Sequential replacements in a nanobody against a PqqD family protein from Rhodospirillaceae bacterium

The target was a PqqD family protein from Rhodospirillaceae bacterium, and the binder a nanobody of 116 residues, numbered here sequentially along the chain.

Target sequence: MQHGRLLRNFAQKNQRFIVSEKKTYSRNPAVTETDIDDELFLVEPESEEVFYMDTVSAGLWRLLEEPASFQDIISVYSAAFPDSDSKQIENDLRKALDDLLERGLALE

Starting nanobody sequence: EVQLQASGGGLVQAGGSLRLSCAASRSISSIKLMGWYRQAPGKQRELVASISSRGSTLYPDSVKGRFAISRDNAENTVYLQMNSLKPEDTAVYYCNTQEGYLESFWGQGTQVTVSS

Predicted structure:
């Protein structure tokens, strides 16, 4: 998505290490969560649209119960999935986080 | 990708009933979430009903007890039964699917007009 690419390009231009490491993310507090058949769904507050959370995004949402940096999130997932490729974990999490931000389900 | 065709709208007196249909262009048996939304003039689109692939349903308080969503996988169709209709139910009704992660597909709307 263009939004995710713009964020990556911005980070590359603005000394990416410092800006990215300090930023924290949180849940949008107006979002309502509902468990249906052991699957997580989120309700966006303005549109009231319901979104299905896949396994990666559900875990990310649970981690954001408290504000967390992207590095914190990567660390938790890497520890939970030690046999998985760490670059693939990072890519999947970046995409999932960007998607939550684009939909207003998570906040910077 | 799925195409959705909503139908069944019309003009009805308050207290009346309508049944909306949403026909999908392909199998809906694996679609995780389907729903109905509505938009009145000058207002934001709002959820009316949703149903999971396992049959669990969600309704806002404004329609709970009056509206019922159901799905018929053999006919690739989702229905909205609307009973005890009120003038405030007047809106264009849209059906929606979420097929993959965070990807929503919307049908064309069908107008429901409830006269007092």

Structures and outcomes alike were computed, not measured: whether a replacement strengthened, weakened or preserved binding was judged by calculation alone.

The modelled site centred on two target strands, one running from T34 through I36, E39 and F41 to V43, the other from E48 to M53, with helix residues D99, L100 and R103 at one edge. It therefore offered greasy side chains (I36, F41, V50, F51, M53) among acidic ones (D37, E39, E48, E49, D99). In the starting nanobody, L33 of CDR1 packed on F41 and V50, while K32 formed a salt bridge with E39. In CDR2, S52, R54 and S56 hydrogen-bonded at D37. In CDR3, Q98 hydrogen-bonded to the backbone of Y52, Y101 and L102 covered M53 and D99, and S104 hydrogen-bonded to E49. Framework residues Y37, L47 and W106 lay against E49 and V50. This nanobody was the first working design.

The first candidate carried L58I in CDR2 and Y101D in CDR3. For this binder, the pair was predicted to be binding-neutral, and the working design was retained. I58 packed on the target's F41, where L58 had only grazed V50. Y101 had packed on M53, D54, S57 and D99 and hydrogen-bonded to S57; D101 instead formed a salt bridge with K95 but sat close to D99, a like charge. These effects may have offset one another.

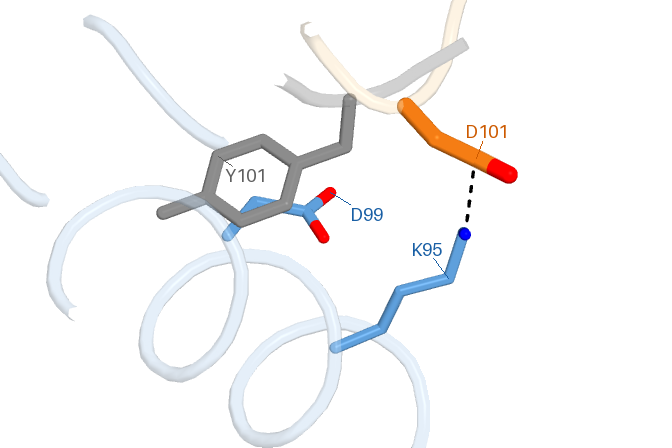
Y101D, with the old binder laid onto the new pose: old side chain gray, new one orange, and target residues K95 and D99 blue. Throughout, dashed lines are the polar contacts of just the one model drawn; the text counts only contacts that most of the models share.

The next candidate combined S56P and L58R, both in CDR2. Annotation for the binder: the pair was expected to make it bind the target worse, so neither was carried forward. S56 had packed on I36 and hydrogen-bonded to D37, and L58 had lightly touched V50. The new side chains could not be placed reliably. The likeliest difficulty was arginine's charge beside the nonpolar I36 and V50.

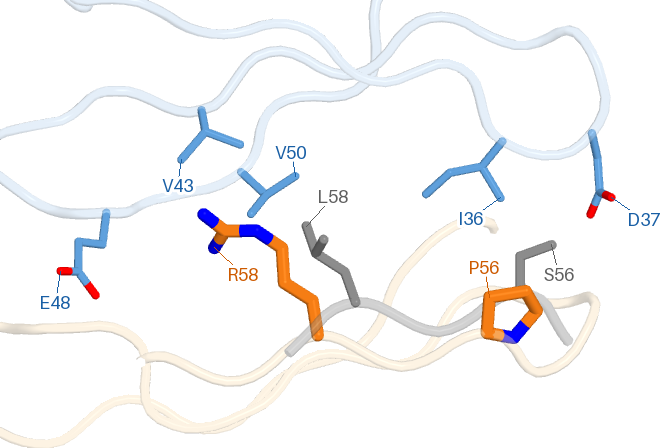
S56P and L58R, with target residues I36, D37, V43, E48 and V50.

S52G and Y101K were then tried together. Adding them to the binder was expected to make binding weaker, and the working design stood. S52 had hydrogen-bonded to D37, a contact that glycine, having no side chain, could not reproduce; this may have contributed to the loss. Y101 had packed around M53 and D99, but the model gave no trustworthy position for the lysine, and the two effects could not be separated.

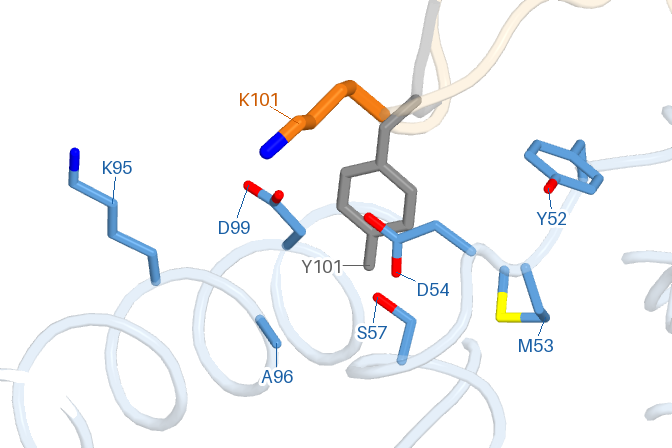
Y101K, with target residues Y52, M53, D54, S57, K95, A96 and D99.

Another CDR3 candidate held Y101W and L102T. Mutant: Y101W with L102T; predicted classification: affinity-reducing. The working design did not change. L102 had packed on F51, M53 and D99, and its backbone had hydrogen-bonded to R103. Threonine is smaller and more polar than leucine, so it probably filled this greasy patch less well. No dependable contacts were available for either new residue.

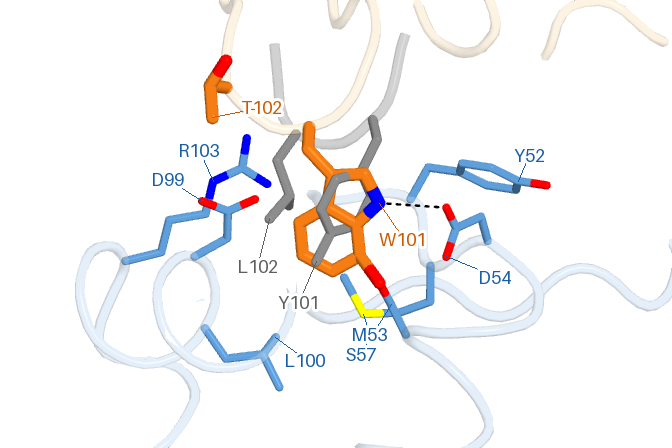
Y101W and L102T, with target residues Y52, M53, D54, S57, D99, L100 and R103.

S52Y in CDR2 was paired with S104Y in CDR3. The binder bearing both was predicted to engage the target less tightly than the working design did, and they were dropped. The two serines had hydrogen-bonded to acidic residues, S52 to D37 and S104 to E49. Tyrosine is far bulkier, and crowding at one or both positions is a plausible cause, although the modelled placement was too uncertain to show it.

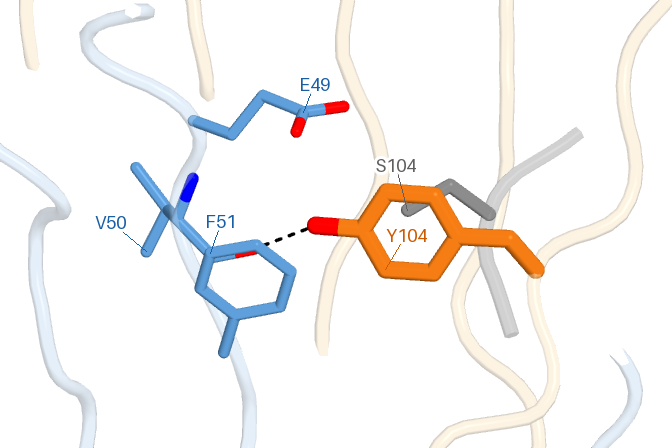
S104Y, with target residues E49, V50 and F51.

R54K and Y101W formed the following candidate. For this binder, the combination was predicted to hinder binding, and the working design was kept. R54 had packed on D37 and hydrogen-bonded to its backbone. Lysine preserves the positive charge, so charge loss cannot be the explanation there. Tryptophan's greater size at position 101 may have mattered, but its pose was unreliable and the pairing left the cause open.

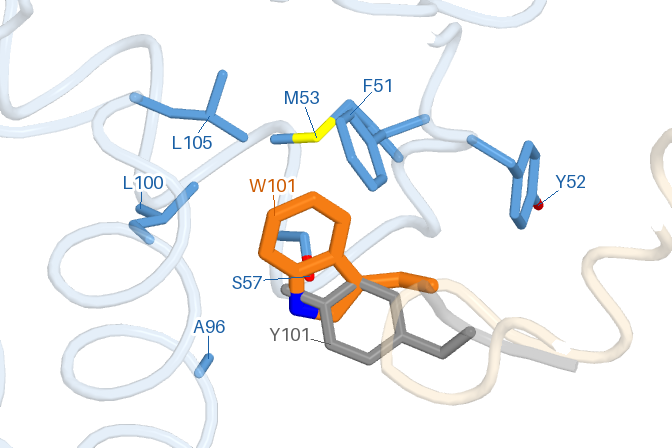
Y101W, with target residues F51, Y52, M53, S57, A96, L100 and L105.

E103F was tested alone in CDR3. Annotation for the binder: E103F was expected to make it bind the target worse, and E103 was retained. The glutamate had made only slight contact with the target's R103, but its charge was opposite to that of the arginine. Phenylalanine removed that complementarity, a probable reason for the loss, though its own contacts could not be modelled with confidence.

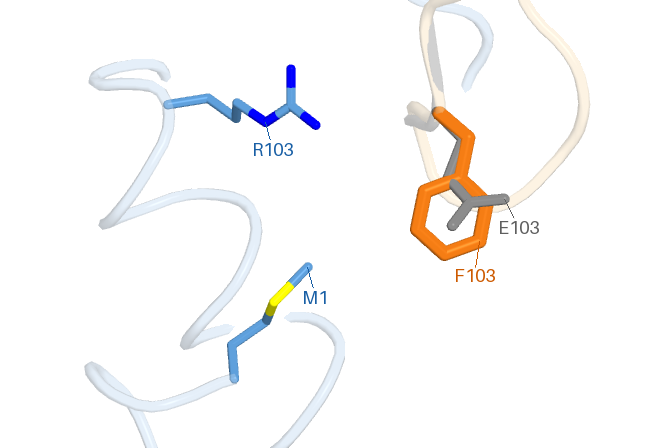
E103F, with the variant laid onto the earlier design's pose and target residues M1 and R103.

S53P, in CDR2, was also tested alone. Adding it to the binder was expected to make binding tighter, and the candidate became the working design. S53 had made no lasting contact, whereas P53 packed on Y52, probably because its nonpolar ring suited the aromatic surface. Elsewhere, K32 now formed a salt bridge with D54, and L33 gained packing on F51 and Y52. In exchange, R54 lost its packing on D37, S56 its packing on I36, and Y101 its hydrogen bond to S57.

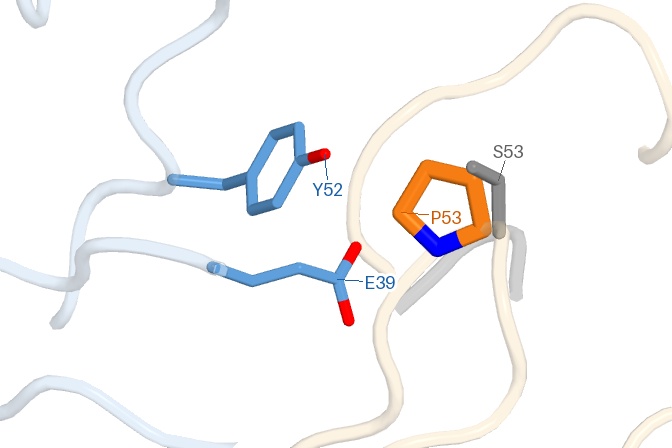
S53P, with the old binder laid onto the new pose and target residues E39 and Y52.

L58Y and Q98R were added to this new working design. Mutant: L58Y with Q98R; predicted classification: strongly affinity-reducing. Both were discarded. L58 now packed on I36 and V50, while Q98 packed on F51 and Y52 and hydrogen-bonded to the backbone of Y52. Arginine brought a charge to a place where the neutral glutamine had fitted, which may have been costly. Neither new side chain had a pose firm enough to interpret.

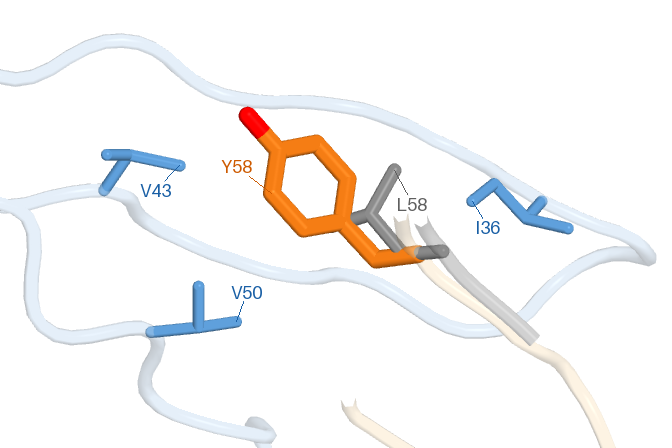
L58Y, with target residues I36, V43 and V50.

Next came S56R with Q98G. The binder bearing them was predicted to engage the target far less tightly than the working design did, and that design was left as it was. Q98G removed the side chain that had packed on F51 and Y52 and bonded to the backbone of Y52, a likely contributor. S56 had hydrogen-bonded to E39; arginine's charge is opposite to that of E39, yet no reliable contact emerged.

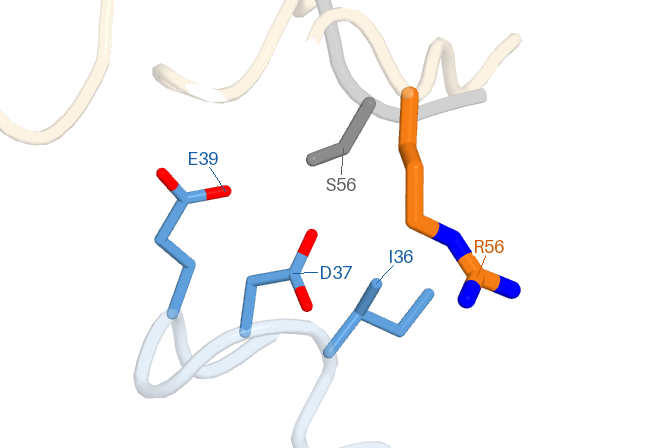
S56R, with target residues I36, D37 and E39.

S56F then examined the same CDR2 position alone. For this binder, S56F was predicted to hinder binding greatly, and S56 stayed. The serine had been small and had hydrogen-bonded to E39. With a single replacement, the loss could be assigned to phenylalanine itself. Its bulk was the probable problem, although no secure pose showed where it clashed or whether it did.

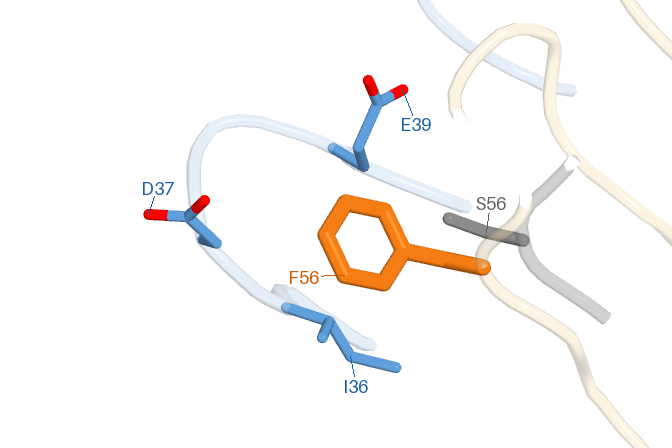
S56F, with target residues I36, D37 and E39.

T57S in CDR2 accompanied Y101H in CDR3. Annotation for the binder: the pair was expected to make it bind the target better, and both were carried forward. Residue 57 grazed I36 before and after. Y101 had packed on D54, K95, A96 and D99; H101 kept K95 and D99 and added a hydrogen bond to D99, where a polar ring plausibly suited the acidic neighbour. S56 also gained packing on I36 and F41, while L58 lost I36, L102 lost L100 and W106 lost E49.

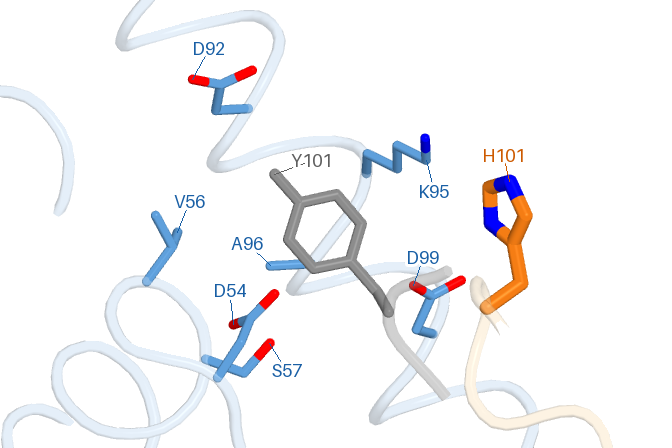
Y101H, with target residues D54, V56, S57, D92, K95, A96 and D99.

L33M in CDR1 and Q98F in CDR3 were introduced together. Adding them to the binder was expected to make binding much weaker, so the working design remained. L33 had packed on F41, V50, F51 and Y52, and Q98 had packed on F51 while hydrogen-bonding to the backbone of Y52. Phenylalanine's side chain cannot make that hydrogen bond, a probable part of the loss. The share due to methionine was unknown, as neither residue was confidently placed.

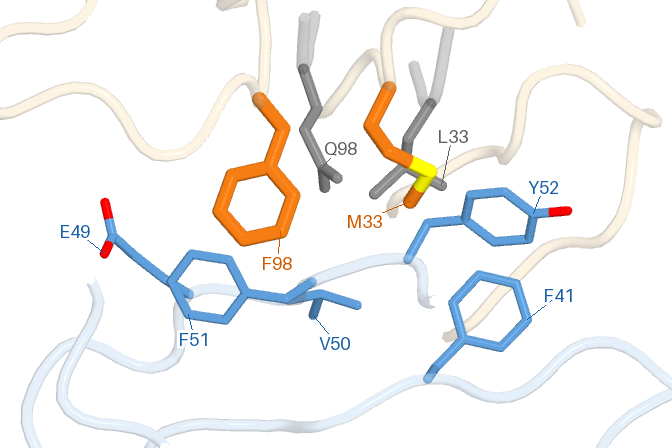
L33M and Q98F, with target residues F41, E49, V50, F51 and Y52.

L102W and S104G came next, both in CDR3. Mutant: L102W with S104G; predicted classification: affinity-reducing. The working design was unchanged. W102 kept L102's contacts with F51, M53, D99 and R103, added packing on S57, L100 and L105, and hydrogen-bonded to the backbone of Y52. G104, however, lost the hydrogen bond to E49 and merely brushed R5, which may have outweighed those gains. Y37 gained a hydrogen bond to the backbone of E48, while L33 and Q98 lost packing on F51.

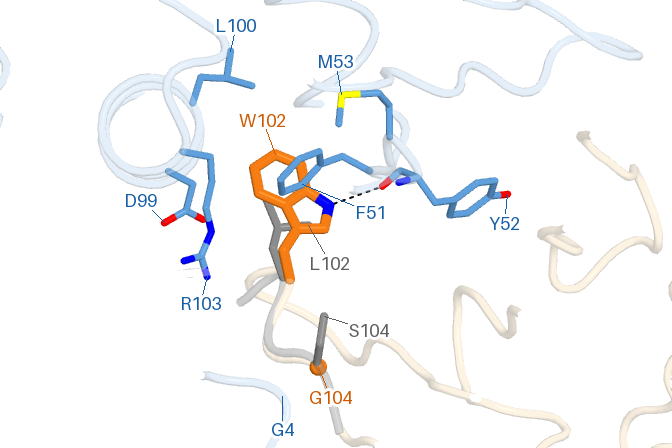
L102W and S104G, with the old binder laid onto the new pose and target residues G4, F51, Y52, M53, D99, L100 and R103.

S56D was combined with L102R. The binder bearing both was predicted to engage the target far less tightly than the working design did, and neither was kept. S56 had packed on I36 and F41 and hydrogen-bonded to E39; L102 had packed on F51, M53, D99 and R103. Each replacement introduced a charge near a like one, D56 by E39 and R102 by the target's R103, so repulsion is a reasonable inference. The poses were too uncertain to confirm it.

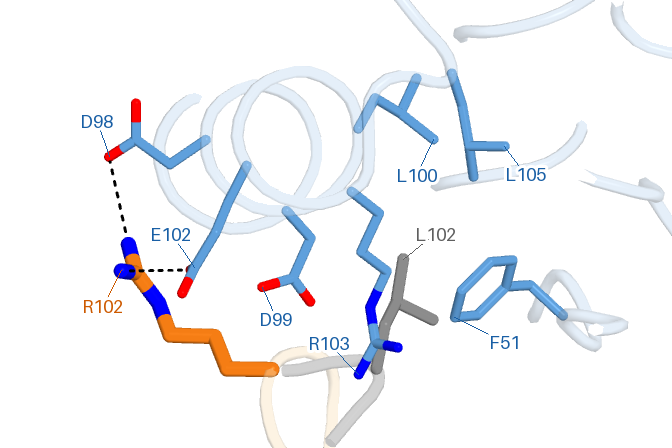
L102R, with target residues F51, D98, D99, L100, E102, R103 and L105.

The following candidate carried K32R in CDR1 and S104N in CDR3. For this binder, the pair was predicted to help binding, and it became the working design. Residue 32 had no lasting target contact in either form. N104 preserved the hydrogen bond to E49, consistent with a modest polar side chain suiting that glutamate. The binder's E103 gained packing on the target's R103, but L33 lost F51 and H101 lost K95, so the contacts accounted for the gain only partly.

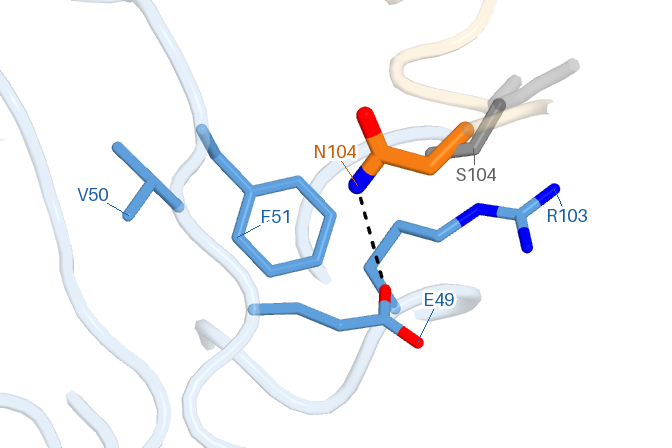
S104N, with target residues E49, V50, F51 and R103.

R54G and L58F were then placed in CDR2. Annotation for the binder: the pair was expected to make it bind the target much worse, and both were rejected. R54 had by now come to pack on E39 and form a salt bridge with it; G54 scarcely met that residue, and the lost charge pairing was a likely cause. F58 packed on T34, I36, V43 and V50, whereas L58 had packed on T34, F41 and V50. Q44 gained a hydrogen bond to the backbone of E46, and L47 lost its backbone bond to E48.

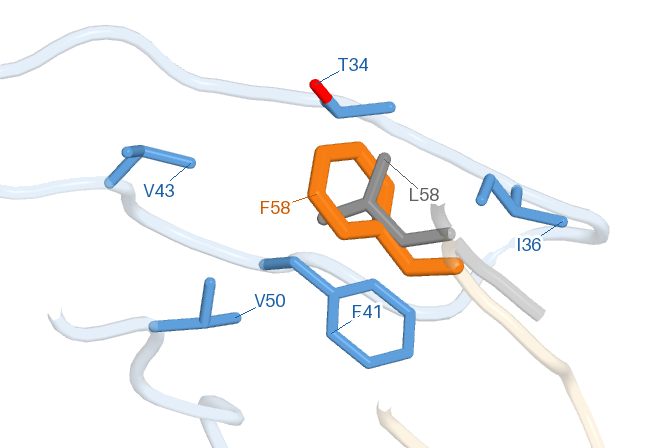
L58F, with target residues T34, I36, F41, V43 and V50.

S56G in CDR2 was joined by E99N in CDR3. Adding them to the binder was expected to make binding much tighter, and the candidate became the working design. The contacts did not readily explain so large a gain. G56 gave up the serine's hydrogen bond to E39 and only skimmed I36, E39 and F41, while residue 99 lacked a steady target contact before and after. Elsewhere, Q44 hydrogen-bonded to the backbone of E46, S50 packed on V50, and L58 exchanged F41 for I36. The two replacements were never separated.

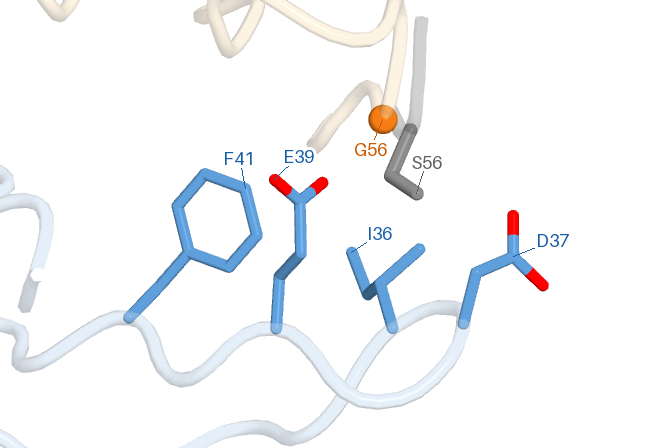
S56G, with target residues I36, D37, E39 and F41.

Another candidate contained L58Y and L102I. Mutant: L58Y with L102I; predicted classification: strongly affinity-reducing. The working design was retained. L58 had packed on I36 and V50, and tyrosine's added bulk and hydroxyl may have suited that nonpolar spot poorly. L102 had packed on F51, M53, D99 and R103; isoleucine is equally greasy, so polarity cannot explain any loss there. Neither pose was dependable.

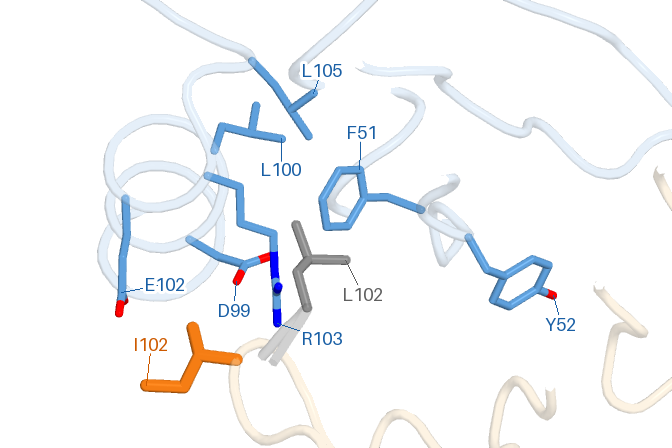
L102I, with target residues F51, Y52, D99, L100, E102, R103 and L105.

The best design overall was thus the one that joined S56G and E99N to the earlier K32R, S53P, T57S, Y101H and S104N. It was predicted to bind far better than the starting nanobody, with a confidently modelled interface.

Final nanobody sequence: EVQLQASGGGLVQAGGSLRLSCAASRSISSIRLMGWYRQAPGKQRELVASISPRGGSLYPDSVKGRFAISRDNAENTVYLQMNSLKPEDTAVYYCNTQNGHLENFWGQGTQVTVSS

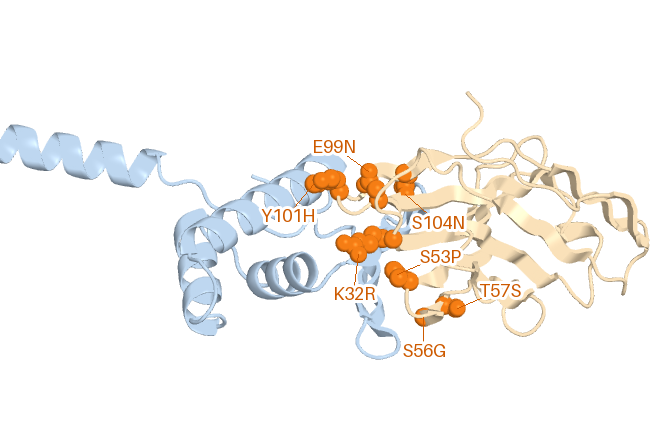
The whole final complex, with the target pale blue, the binder pale orange, and the side chains that differ from the start shown as orange spheres.

Taken together, the predictions favored a binder that set nonpolar side chains against the target's greasy strands and polar or positive ones beside its acids. L33 and L102 covered F41, V50, F51 and M53, and every replacement tried at either position accompanied a loss, though always with a second change. Position 58 favored an aliphatic residue facing I36 and V50: isoleucine was tolerated in a neutral pair, while arginine, tyrosine and phenylalanine appeared only in losing pairs. Proline at 53, tested alone, suited Y52.

Among the polar positions, Q98 was best left as glutamine, bonding to the backbone of V50 and Y52 in the final model; arginine, glycine and phenylalanine there all accompanied large losses. R54 paired with E39, and position 104 favored a modest side chain able to hydrogen-bond to E49, with asparagine in a winning pair and tyrosine and glycine in losing ones. At 101, between K95 and D99, histidine did best, in company with T57S, whereas tryptophan and lysine appeared only in weaker candidates.

The clearest things to avoid were phenylalanine at 56, which failed alone, and loss of the acidic E103 facing the target's R103. Glycine at 56 belonged to the largest gain, so little side chain seems to be needed there, though E99N may share the credit.